The target was protein-L-isoaspartate O-methyltransferase from Devosia, a member of an enzyme family that repairs damaged aspartyl residues in proteins. The site was a patch of helices and neighbouring loops, offering charged side chains, small polar groups and exposed backbone.

Target sequence: MTDFRQARLSMIDTQLRPAGVTTANVLRAITAVPRERFVLEGREPVSYVDDLQPLEGGRFILSPVHAARMIQLAEISSLDRVLDVGTASGYSSAVLSHMARHVVALEEDASLAATARQHVVELGLDNVEIRDGWLDAVKGESFNVILVQGALDCRPDELIALLEPNGRLVVPVLRSGVANVQVFRQDSGGVMFASEFDATMPRLRTSVPAQEFVF

The starting design was a 70-residue minibinder: MRKLSSEEEIEEFFEQPLVFYDIDKEELKELARAMGMEEEAEKVEGMTPNEMIRELNRLEEEFKRRKRRR

Computed backbone of the complex, before any changes:
């Protein structure tokens, strides 16, 4: 029988801290969330290995190190309203729920969104709202923090537009086949960004050119 | 349940290893009281474990804010 809490604490000490994940609110949130409940059935024993976890439909949960580093970069406070894009089975939203005032999670896959809602109920995550779809589901809203749970093919202009003043967007952007995690920050002088680290991770969405009809 | 009566003891509370952060209502109430936040301490009794984690983070943010003002 695997002691998942012990594995979680070991993962924090042997993977997260050495990778520079040291912020107390991040580590408390990760300690509180049973990652093993979010993975595919049968993969619970390997929930805390230093790798992503596959889900159905080519979807995934980021590795513990990549997820935690991105969350730390977001500099989340207890007053923040957070948008979690591509939450999949809801693991990232569960971690964020322990740090932020409110979490709105987007998931395009209806089956994954239903799974995420089930996890929200089971874990009592009363500040998390799962919404089916993409950015149209949050049209007209804005957020202090936006996180994207996988790589995007292009500059995230639509996401940047959803930021509140002093808001932060943490997003992996594909550059020459490698995901580069970038932080965009909205302030009174405009939008600035920093390239933070490179990582191997899958695309969250496949960019597909508009299909042309051939007659 | 331990009593927290100084800024140094409060700081040490926040610096504890994660293995000791099983959320205890009495400890969280004492922390809030030690910070002079009696109204917040009274709210702890009705909190879920998840709410308590967020409250601990909020108290730490406030503690750090007060230190920066000094």

All the structures and outcomes described here were computed, and none was measured in an experiment.

At the start, the binder made most of its contacts through helix 4, which lay across target R28 and H98 and reached the target loops around S78 and G124. Helix 1 contributed L18, resting against target R28. Each mutant was compared with the parent sequence, meaning the best design up to that point.

I to K at position 53 weakened predicted binding. In the parent sequence, this helix 4 isoleucine leaned on target H98, whereas the lysine mutant could not be placed reliably on the target. A flexible, charged side chain was probably a poor replacement for a compact hydrophobic one against the histidine ring.

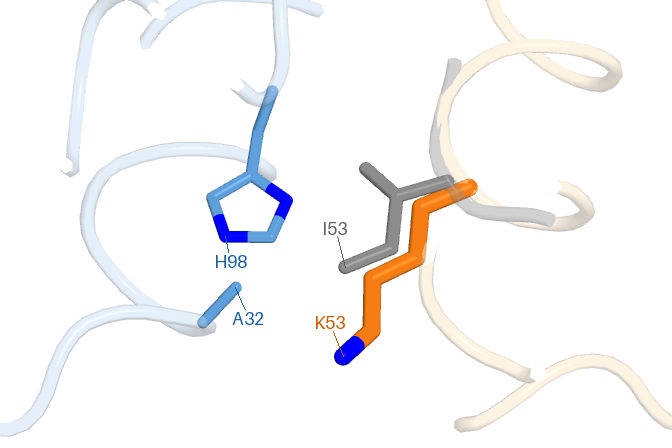
I to K at position 53 near target A32 and H98, with the old side chain in gray, the new one in orange and target residues in blue. Only one of the repeated predictions is pictured each time, with dashes for its possible hydrogen bonds; the text counts only contacts that most of the models share.

With R to Y at position 54, predicted affinity fell sharply. The arginine, also on helix 4, had hydrogen-bonded to the backbone of target S97, lain against H98 and formed a salt bridge with D126. The mutant had no dependable binding mode, plausibly because tyrosine lacks both the charge and the flexible reach of arginine.

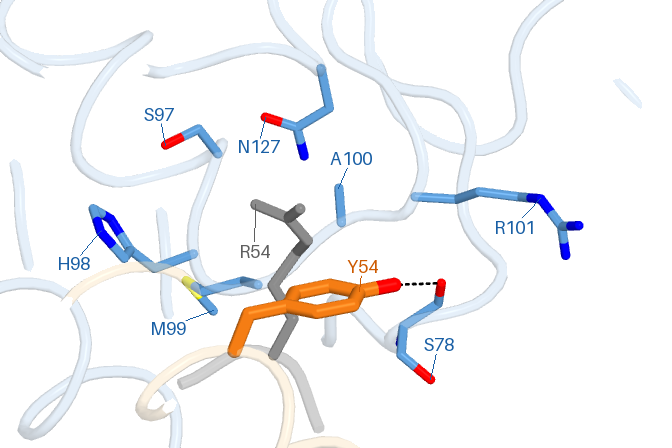
R to Y at position 54, with target residues including S97, H98 and N127.

Y to D at position 21 scored above the parent sequence. The tyrosine sat in a binder loop and made no lasting contact, while the aspartate settled against target R5 and formed a salt bridge with it. That new charge pair was the likely source of the gain, and D21 was carried forward.

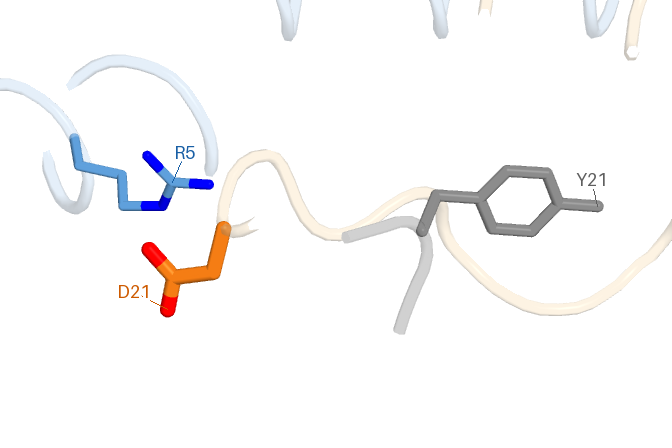
Y to D at position 21 beside target R5, with the old binder laid onto the new pose.

Predicted binding was much weaker after N to T at position 50. This helix 4 asparagine had touched target H98 and hydrogen-bonded to the backbone of L123 and G124. With threonine, the binder's placement became uncertain. Its shorter, branched side chain may have been unable to reach that loop as the amide did.

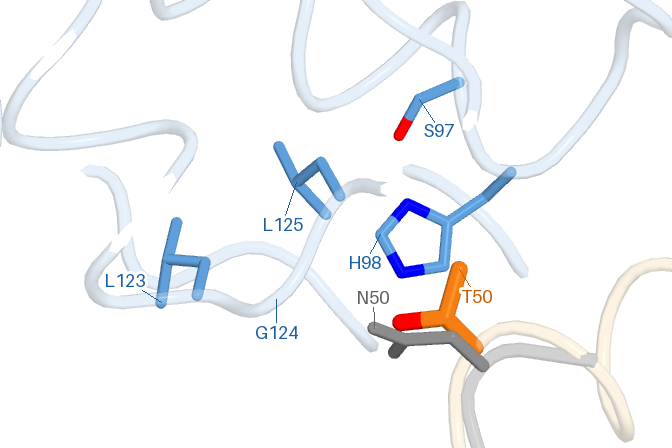
N to T at position 50, with target S97, H98 and L123 to L125.

A double mutant, I to Q at position 53 and N to E at position 57, scored far below the parent sequence. Binder I53 had rested on target H98, while N57 had contacted target N25 and hydrogen-bonded to R28 and the H98 backbone. No convincing pose emerged for the mutant. Glutamate cannot donate hydrogen bonds as asparagine does, which may have mattered, but the damage could not be apportioned between the substitutions.

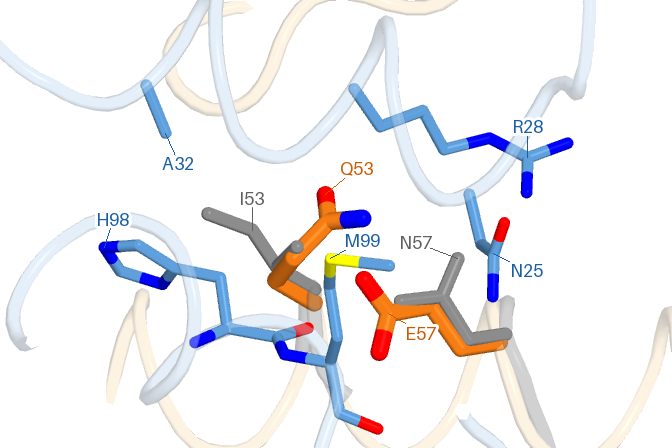
I to Q at position 53 and N to E at position 57, laid onto the earlier pose near target N25, R28 and H98.

P to S at position 17 raised predicted affinity. The proline, in helix 1, had no consistent partner on the target. Serine hydrogen-bonded to target R28, and the neighbouring binder L18 gained contact with target A24. The hydroxyl probably helped directly, and removing the proline ring may also have let the helix sit more comfortably. S17 joined the parent sequence.

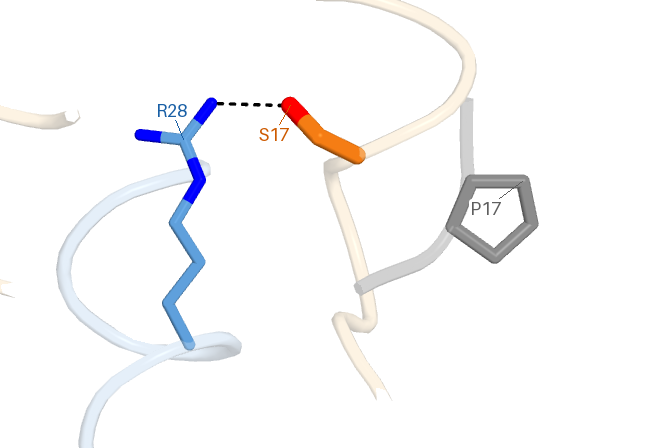
P to S at position 17 beside target R28, with the old binder laid onto the new pose.

E to H at position 61 made predicted binding far weaker. The helix 4 glutamate had nestled against target S77 and hydrogen-bonded to both the backbone and side chain of S78. Histidine kept no stable contact, and a new bond from the binder's L18 backbone to target T31 did not compensate. A carboxylate seemed better suited to the hydrogen bond donors of this serine loop.

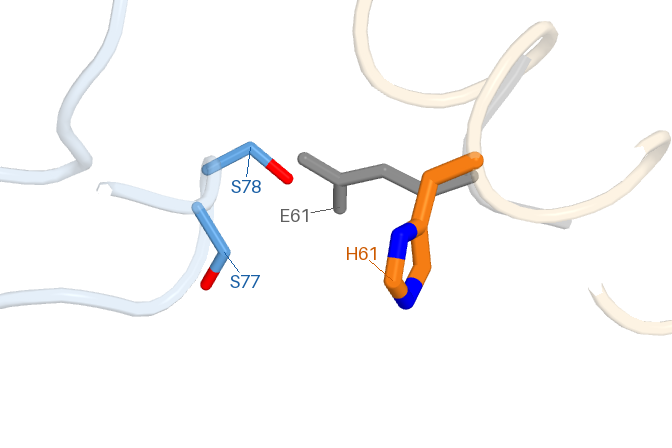
E to H at position 61, with target S77 and S78.

V to L at position 19 left predicted affinity about the same. This helix 1 valine only grazed target L9 and T31, and leucine only grazed R5, although binder L18 picked up contact with target R28. Exchanging hydrophobic side chains at the edge of the interface apparently mattered little, and the parent sequence kept its valine.

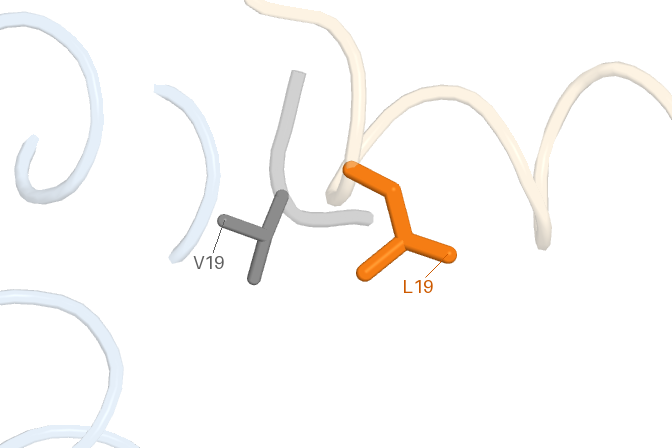
V to L at position 19, with the old binder laid onto the new pose and no target residue close enough to draw.

The mutant with L to Q at position 56 scored below the parent sequence. Both side chains reached from helix 4 to lie against target R28, but the mutant lost the bond from binder S17 to R28 and the contact between binder L18 and target A24. L18 met target L27 instead. Leucine may have helped hold the arginine where helix 1 could engage it.

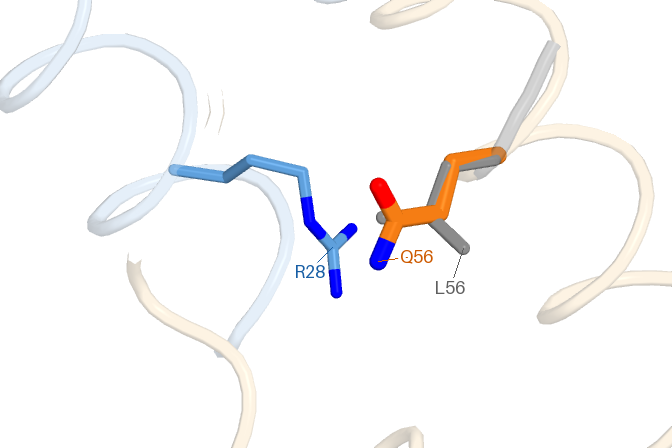
L to Q at position 56, with target R28.

Predicted affinity fell steeply with E to T at position 61. Where glutamate had bonded to target S78, the threonine mutant gave no trustworthy pose. Together with the histidine result, this suggested that polarity alone was insufficient and that the loop needed the length or charge of glutamate.

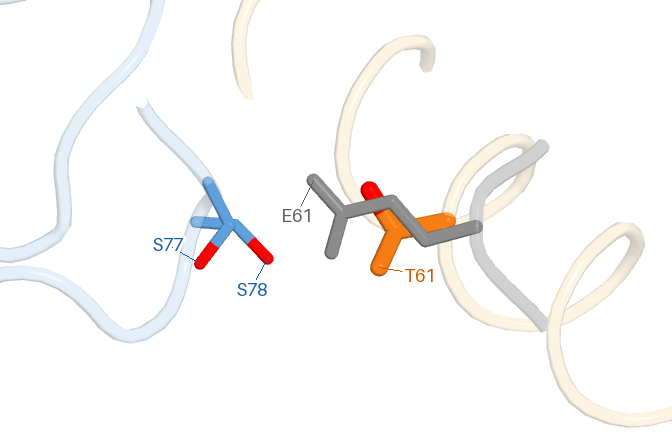
E to T at position 61, with target S77 and S78.

V to T at position 19, combined with R to F at position 58, strengthened predicted binding. T19 merely brushed target R5, much as valine had brushed L9 and T31, and position 58 on helix 4 only skimmed target S78 before and after. These contacts did not explain the gain, and neither substitution could be credited alone. Both were carried forward.

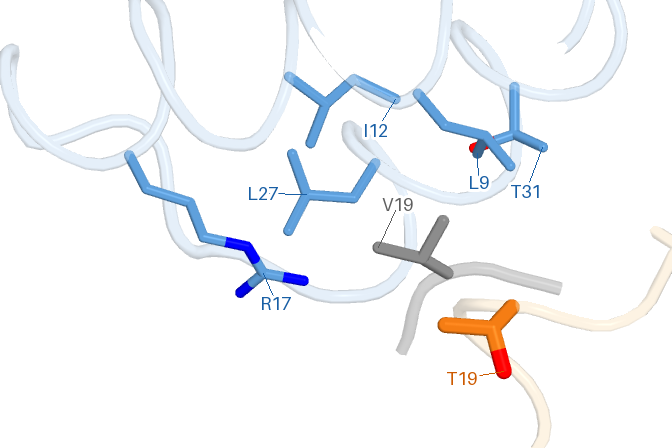
V to T at position 19, with target residues including L9, R17 and T31.

R to F at position 54 scored far below the parent sequence. Here the arginine had hydrogen-bonded to the target S97 backbone and touched H98, M99 and N127. Phenylalanine lay against target S78, M99, A100 and R101 instead. Binder F58 gained firmer contact with target S78, and binder N50 traded its bonds to target S97 and H98 for the L123 and G124 backbone. As with tyrosine, an aromatic ring seemed unable to replace the polar interactions of arginine.

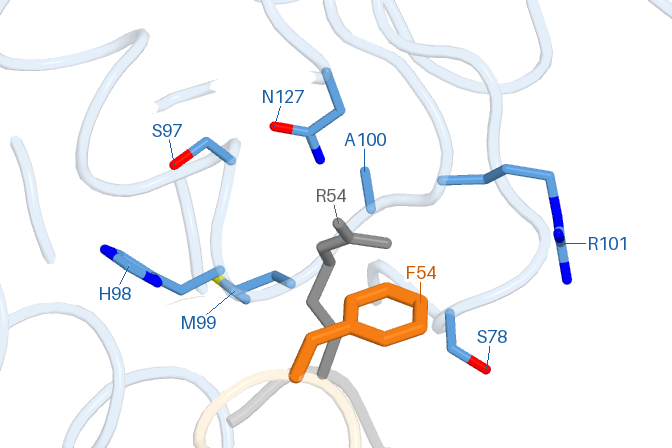
R to F at position 54, with target S78, S97 to R101 and N127.

N to R at position 50 lowered predicted affinity. Like the asparagine in this parent sequence, arginine hydrogen-bonded to target S97 and H98. It also bonded to N127 and the G124 backbone, touched L125 and formed a salt bridge with D126. However, binder E51 came close to the like-charged target D126, binder S17 lost its bond to target R28, and binder R54 lost contact with target N127. The cost of accommodating the long side chain apparently outweighed its local gains.

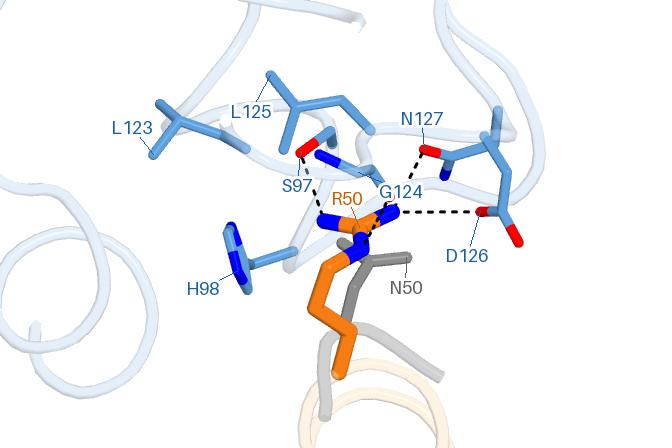
N to R at position 50, with target S97, H98 and L123 to N127.

After L to E at position 18, predicted binding was stronger. Leucine had rested against target A24 and R28. Glutamate kept the A24 contact, touched L27 and formed a salt bridge with target R17, while its backbone hydrogen-bonded to T31. Its methylene groups probably preserved some packing as its charged tip found a new partner. E18 was kept.

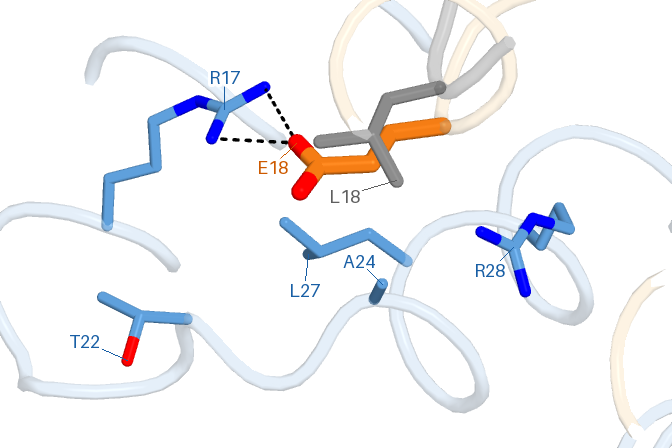
L to E at position 18, with target residues including R17, A24 and L27.

N to H at position 50 scored about level with the parent sequence, which was retained. The asparagine in this parent sequence touched target H98 and bonded to the L123 and G124 backbone. Histidine lay against target S97, H98 and L125 and bonded to H98, N127 and the S97 backbone, while binder R54 lost its own bond to that backbone. It looked like an even trade.

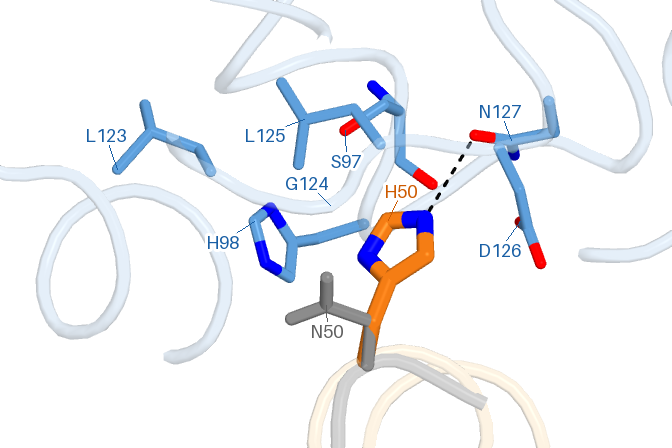
N to H at position 50, with target S97, H98 and L123 to N127.

E to D at position 7 together with N to H at position 50 left predicted affinity essentially unchanged. Position 7, in helix 1, had no persistent target contact with either acid. H50 again bonded to target H98 and N127, and binder R54 again lost its bond to the target S97 backbone. Since histidine alone had been neutral, D7 appeared to add nothing, and neither substitution was kept.

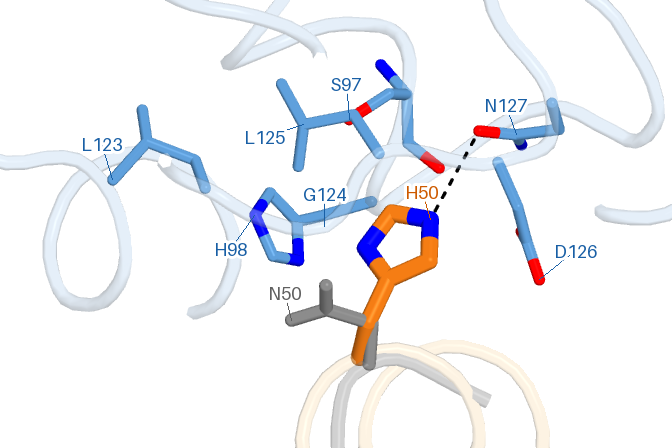
N to H at position 50 in the double mutant, with target S97, H98 and L123 to N127.

The best design overall therefore carried P to S at position 17, L to E at position 18, V to T at position 19, Y to D at position 21 and R to F at position 58. It scored far above the starting design, and its interface was predicted with confidence.

Final sequence: MRKLSSEEEIEEFFEQSETFDDIDKEELKELARAMGMEEEAEKVEGMTPNEMIRELNFLEEEFKRRKRRR

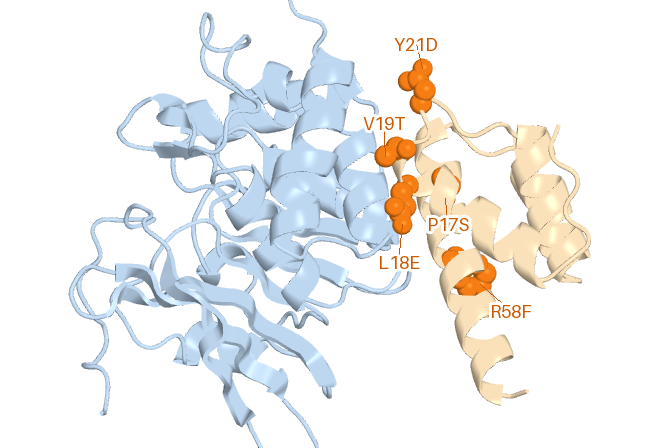
The whole final complex, with the target in pale blue, the binder in pale orange and the side chains that differ from the start as orange spheres.

For this target, the predictions favored preserving the main contacts of binder helix 4. That meant hydrophobic I53 and L56 against target H98 and R28, R54 reaching the target S97 backbone and D126, and E61 bonding to target S78. Position 50 suited a medium-sized hydrogen-bonding side chain, either asparagine or histidine. Binder N57 and E60 also engaged target R28, although N57 was never changed alone and E60 was never changed.

Around the end of helix 1, the predictions favored polar partners for the target's arginines: serine at 17 for R28, glutamate at 18 for R17 and aspartate at 21 for R5. Binder T19 and F58 were supported only as a pair. The predictions argued against aromatic residues at 54, lysine at 53, glutamine at 56, histidine or threonine at 61, and threonine or arginine at 50, even where the new side chain made extra contacts of its own.